# Minibinder variants against Synechocystis glutamine synthetase

The target is the GS beta-grasp domain of glutamine synthetase from Synechocystis sp.

Target sequence: ENIKIIDLKFIDTPGIWQHCSFYYDQLDENSFTEGIPFDGSSIRGWKAINESDMCMVPDPNTATIDPFCKEPTLSMICSIKEPRTG

Starting binder: SNRAVRVARLLARVFVRAMRNTGDYGLRSIRRLARLFALVAGNSFRKAGLGESYLDIAEAIMRDAGREVGLSRRRLRAFMRVFRRTFRRELRRN

Predicted structure:
């Protein structure tokens, strides 16, 4: 009923925009510093985050609310980084 | 603690940016947005081991964010009522 969706967008290695939608519990303080892990080798990564060579780091300055979803969706653009490298 | 303030300020920053980048559409869903940010705040506090002693500080920071984006007194009161209830419930989960 009160489920909230977060949409994270990034440009993959070939230069194509990709996005992942998450339930709110995947976002916390560390997401903005260490990032949210995702499987960098997976083309179908929109449902699964298991093991990852890469992390999405959302940029708060790009935050918007998507008005076209039935529930409010928080959208942010991310940079991509390797885990533990900063 | 400093961590509770940092978490609350980060979420307030995201909220302010989202409202300013979205404009009037964001105001149409103010109660739903309050739930979203409260769920993220509660999840962040719970995972960080931050207890209920920091609730008033976090709520004050979010109230200031609501003022910054221009919520009327009535909308701000509605926002904060939903935020407080949801934040406290999510913090106490498990």

Every complex described here is a computed model, and every binding outcome is a prediction rather than a measurement.

## 1. V7N/L10Y

Problem: How does V7N/L10Y, in binder helix 1, compare with its parent, the starting design?

Solution: The mutant is inferior by the score and is dropped. In the parent, Val7 rests against target Glu29 and Leu10 against target Phe32, but the mutant cannot be placed reliably. A polar asparagine or a bulky tyrosine may spoil this packing, though their effects cannot be separated.

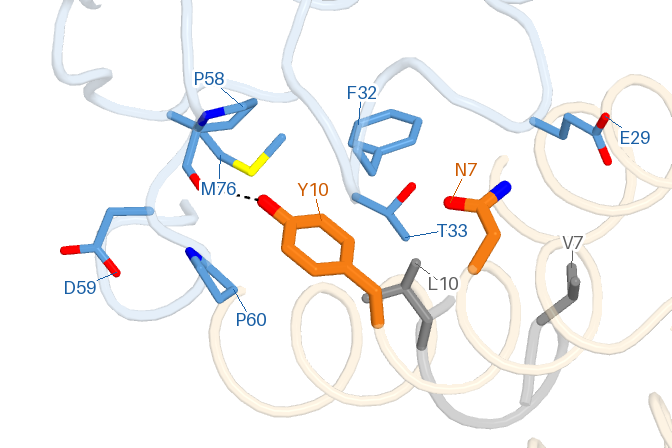
V7N/L10Y near target Glu29, Phe32 and Pro60, with old side chains gray, new ones orange and target residues blue. Each close-up shows one of several predicted models, with close polar atoms joined by dashes; some don't hold up in repeat predictions, and the text doesn't count them.

## 2. N43H

Problem: What does N43H do in binder helix 2?

Solution: It is probably inferior by the score, so the parent stays. Binder Asn43 lies against target Asp25 and hydrogen-bonds to its backbone. A histidine ring may not reproduce that geometry, but the mutant's model is too uncertain to tell.

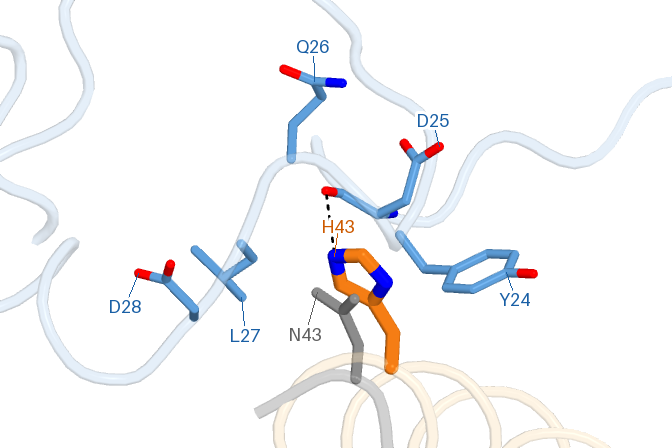
N43H beside the target stretch from Tyr24 to Asp28.

## 3. L39R

Problem: How does the binder respond to a charge in helix 2, with L39R?

Solution: The score is essentially unchanged, and Leu39 is retained. Arginine keeps leucine's contact with target Tyr24, plausibly through its long aliphatic stem, and also reaches target Ile3. Among other shifts, binder Arg93 gains a hydrogen bond to target Tyr24, while binder Ala18 leaves target Thr64.

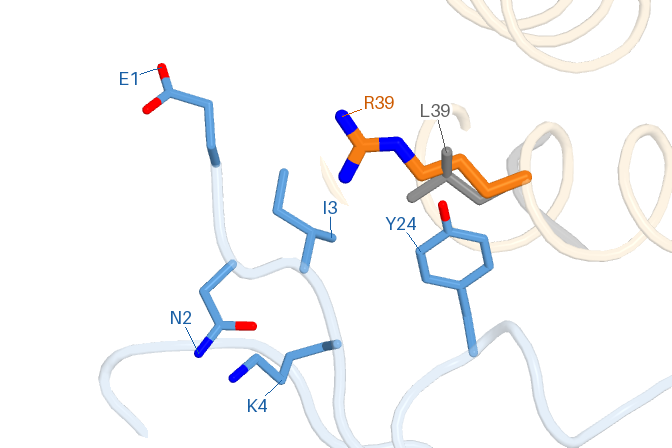
L39R near target Ile3, Lys4 and Tyr24.

## 4. L10V

Problem: What follows from shortening a helix 1 side chain with L10V?

Solution: By the score this mutant is inferior, and it is set aside. Binder Leu10 meets target Phe32, whereas the valine version yields no dependable model. Since the tyrosine-containing mutant also falls short, leucine's size and shape may suit this spot.

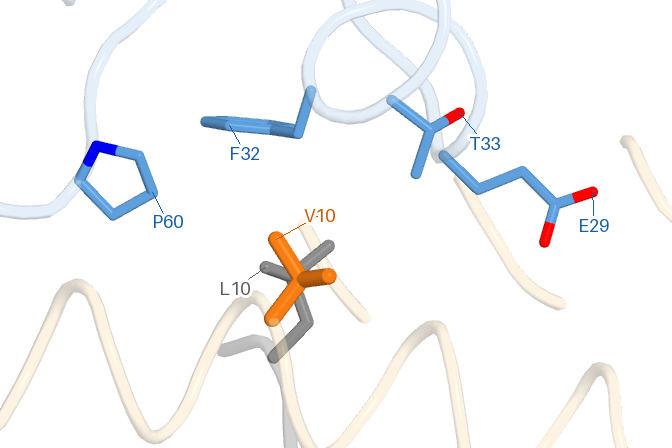
L10V with target Glu29, Phe32, Thr33 and Pro60.

## 5. R6K

Problem: Where does R6K, which preserves a positive charge in helix 1, rank?

Solution: It is inferior by the score, so the binder keeps Arg6. That arginine only grazes target Glu29, and with lysine the binder's placement becomes uncertain. So faint a contact does not explain the result.

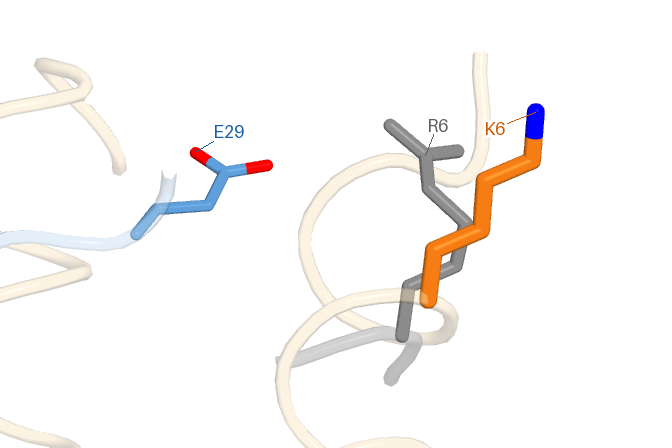
R6K beside target Glu29.

## 6. F37I

Problem: What happens when F37I removes an aromatic ring from helix 2?

Solution: Mutant and parent score about level, and the parent stays. Binder Phe37 leans on target Leu74, while isoleucine makes no lasting contact. Helix 1 gains packing on target Pro60 and loses some on target Thr64 and Ile65. Either the ring contributes little or the rearrangement compensates.

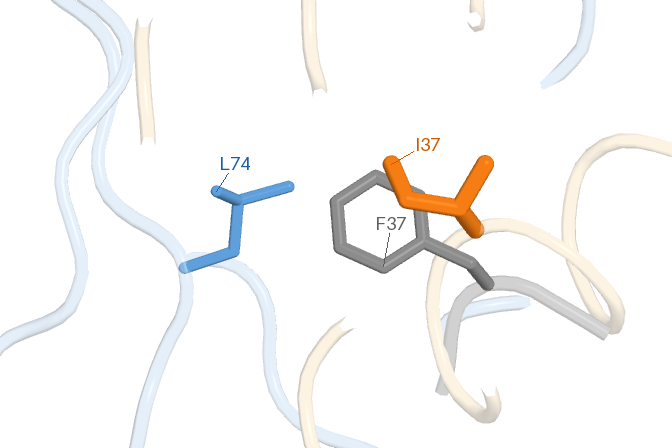
F37I near target Leu74.

## 7. V14Y/N21F

Problem: How does helix 1 fare with the aromatic pair V14Y/N21F?

Solution: The mutant is far inferior by the score and is discarded. Binder Val14 nestles among target Phe32, Pro60 and Leu74, while binder Asn21 hydrogen-bonds to the backbone of target Ala63 and touches target Thr64. No trustworthy arrangement emerges for the mutant. Tyrosine may overfill the hydrophobic patch, and a phenylalanine side chain cannot make the hydrogen bond, but neither is tested alone.

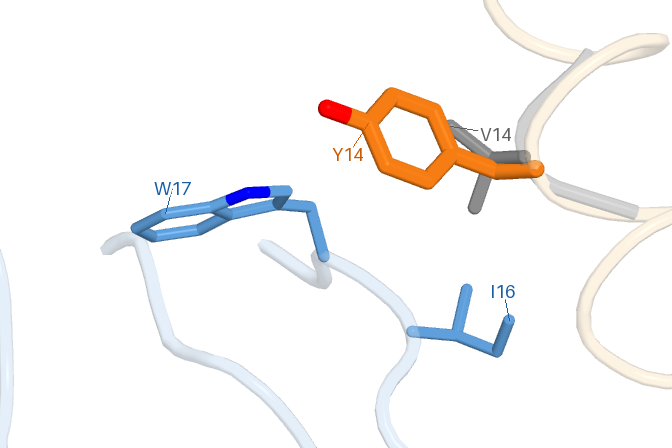
V14Y near target Ile16 and Trp17, with the old binder laid onto the new pose.

## 8. R17M/N21F

Problem: What about R17M/N21F, which makes two helix 1 positions nonpolar?

Solution: This pair is inferior by the score and is not kept. The parent's Arg17 touches and hydrogen-bonds to target Asn61, and its Asn21 bonds to the target backbone. The mutant's contacts cannot be assigned with confidence. N21F appears in both this mutant and the last, which makes it a suspect without isolating it.

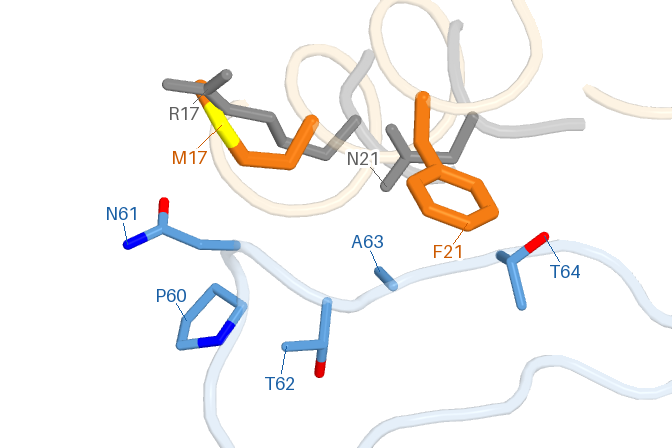
R17M/N21F along the target stretch from Pro60 to Thr64.

## 9. F37M

Problem: What is the effect of a flexible side chain in helix 2, with F37M?

Solution: The score is comparable, and Phe37 remains in the binder. Methionine merely brushes target Leu74, and binder Val14 also loses its packing there, while binder Ser44 gains a hydrogen bond to the backbone of target Glu29. As with isoleucine, the ring appears dispensable.

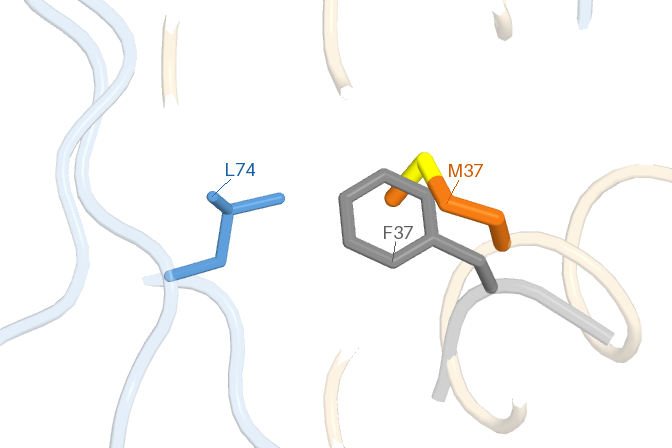
F37M near target Leu74.

## 10. R17A

Problem: What comes of trimming a helix 1 side chain with R17A?

Solution: The mutant is far superior by the score and becomes the parent. Binder Ala17 still touches target Asn61, although arginine's hydrogen bond is gone. The contacts alone do not explain so large a gain. A small, helix-favoring residue may sit more easily here than a long, charged one.

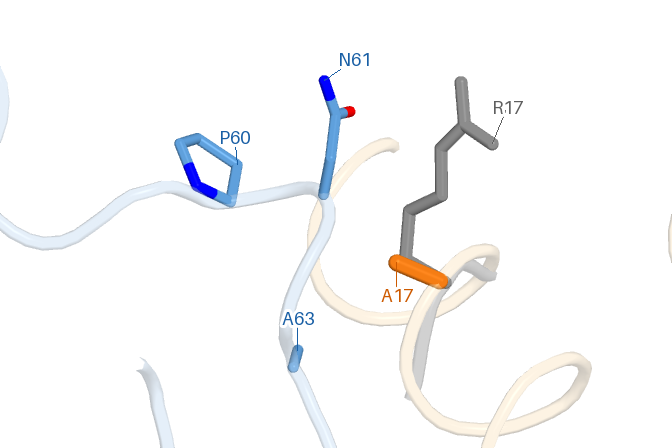
R17A with target Pro60, Asn61 and Ala63.

## 11. L39V

Problem: How does L39V in helix 2 compare with the new parent?

Solution: Valine is inferior by the score, so leucine stays. Binder Leu39 now contacts target Lys4 and Tyr24, whereas valine contacts target Tyr24 and Asp25. Despite some new contacts elsewhere, hydrogen bonds vanish from binder Glu90 to target Tyr24 and from binder Lys47 to the backbone of target Asp25. Given that arginine is tolerated, valine may be too short or branch too near the backbone.

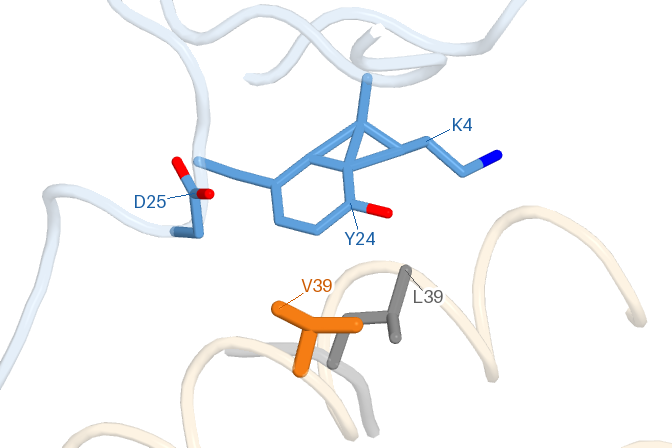
L39V among target Lys4, Tyr24 and Asp25.

## 12. G26S

Problem: What does G26S do in a binder loop?

Solution: It roughly ties on the score and is not adopted. Neither glycine nor serine steadily touches the target. Binder Arg3 and Arg6 lose salt bridges to target Glu29, while binder Leu10 and Leu11 gain packing, shifts that may offset each other.

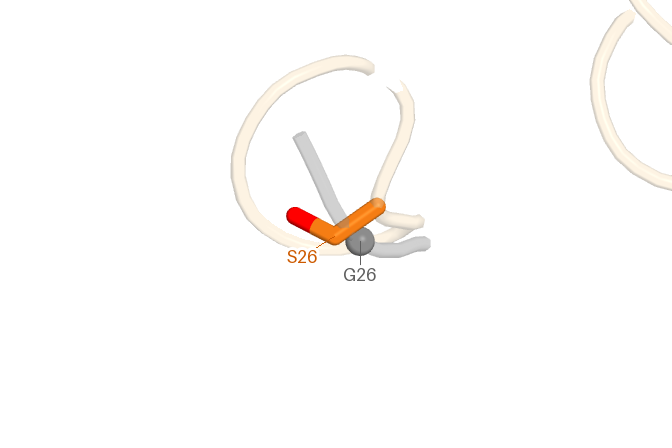
G26S with the old binder laid onto the new pose and no target residue near enough to draw.

## 13. L33N/V40L

Problem: Where does the helix 2 pair L33N/V40L land?

Solution: Slightly superior by the score, it becomes the parent. Binder Asn33 keeps leucine's contact with target Ile65. Binder Leu40 settles against target Tyr24 and Leu27, which valine only skims, while binder Ser44 loses contact with target Asp28. Leucine's longer reach is a plausible cause, but the pair does not isolate it.

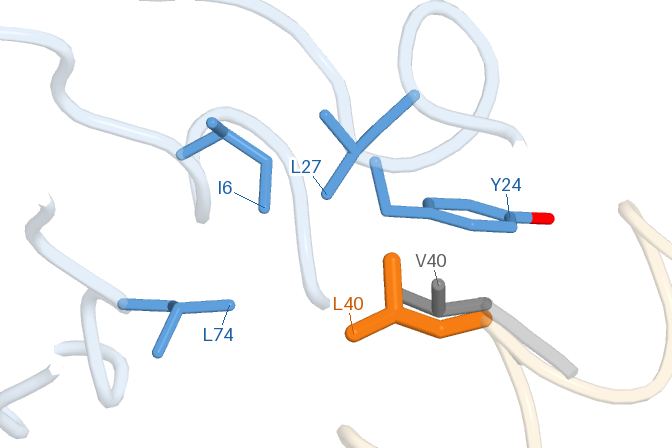
V40L with target Ile6, Tyr24, Leu27 and Leu74.

## 14. L11Y

Problem: How does an aromatic substitution in helix 1, L11Y, perform?

Solution: This mutant is superior by the score and is carried forward. Binder Leu11 has no persistent target contact, whereas tyrosine lightly touches target Leu27, Asp28, Glu29 and Phe32. A larger side chain may cover this surface better. Binder Arg93 also gains a salt bridge to target Asp25, as binder Arg6 loses its bridge to target Glu29.

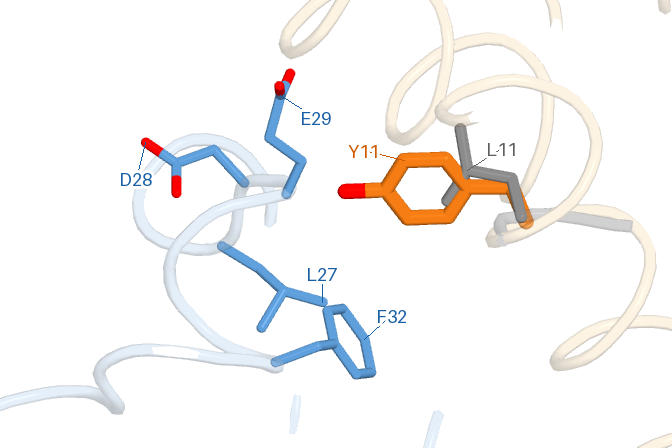
L11Y beside target Leu27, Asp28, Glu29 and Phe32.

## 15. Y11F/L39R

Problem: What results from changing helices 1 and 2 together with Y11F/L39R?

Solution: The score is about equal, and the parent stays. Binder Phe11 presses against target Asp28 and Phe32. Binder Arg39 keeps target Tyr24 but exchanges contact with target Lys4 for a salt bridge to target Glu71, while the bridge from binder Arg93 disappears. The tyrosine hydroxyl seems unnecessary, although the substitutions could mask each other.

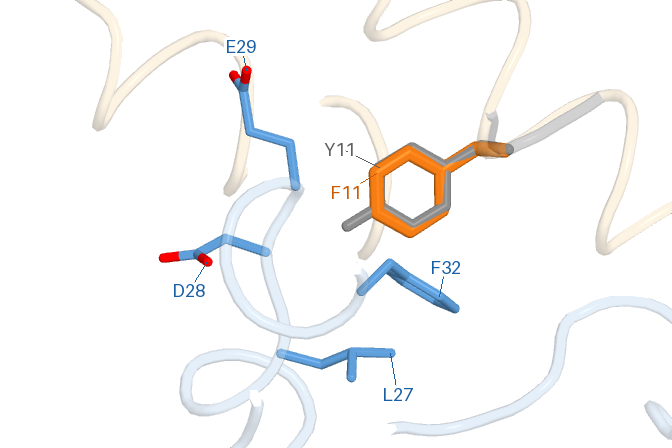
Y11F beside target Leu27, Asp28, Glu29 and Phe32.

## 16. R32W/L39I

Problem: How does R32W/L39I in helix 2 compare?

Solution: By the score it is inferior, and it is rejected. Binder Trp32 keeps arginine's contact with target Pro72 and adds target Ile65, while binder Ile39 retains target Lys4 and Tyr24. However, binder Asn43 loses its packing on target Asp25 and its hydrogen bond to the backbone of target Leu27. The bond from binder Glu90 to target Tyr24 also goes, as with L39V. Beta-branching may be responsible, but tryptophan cannot be ruled out.

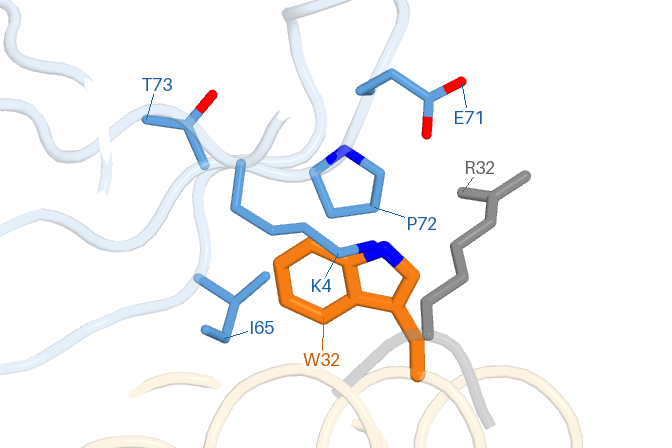
R32W near target Lys4, Ile65, Glu71 and Pro72.

## What this target wants from a binder

The best design carries L11Y/R17A/L33N/V40L. It is far superior to the start by the score, and its interface is predicted with moderate confidence.

Final binder: SNRAVRVARLYARVFVAAMRNTGDYGLRSIRRNARLFALLAGNSFRKAGLGESYLDIAEAIMRDAGREVGLSRRRLRAFMRVFRRTFRRELRRN

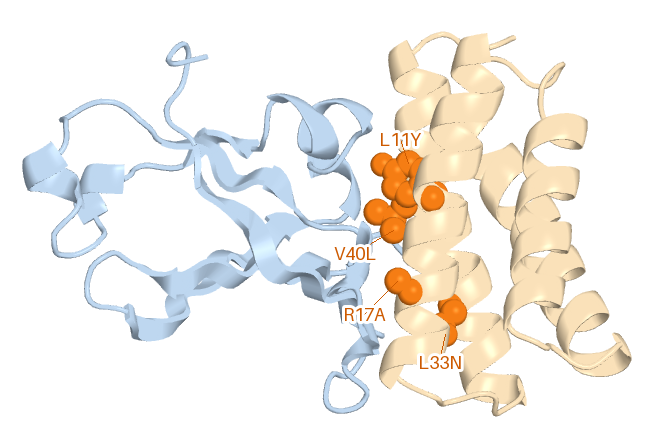
The final complex, with the target pale blue, the binder pale orange and side chains that differ from the start as orange spheres.

On binder helix 1, the predictions favor Leu10 and a compact Val14 against the hydrophobic patch around target Phe32. Alanine at binder position 17, facing target Asn61, gives the largest gain, and an aromatic residue at position 11 adds more. Binder Arg6 is preferred to lysine, and binder Asn21 seems worth keeping for its hydrogen bonding to the target backbone.

On binder helix 2, the models favor leucine at position 40, tested only alongside Asn33, against target Tyr24 and Leu27. Binder position 39 accepts leucine or arginine, and position 43 probably prefers asparagine. The hydrogen bond from binder Glu90 to target Tyr24 may also matter, while binder position 37 tolerates other hydrophobic residues.

The predictions argue against valine at binder position 10, beta-branched residues at 39, and large aromatics at 10, 14 or 21, although those aromatics and Ile39 are tested only in double mutants.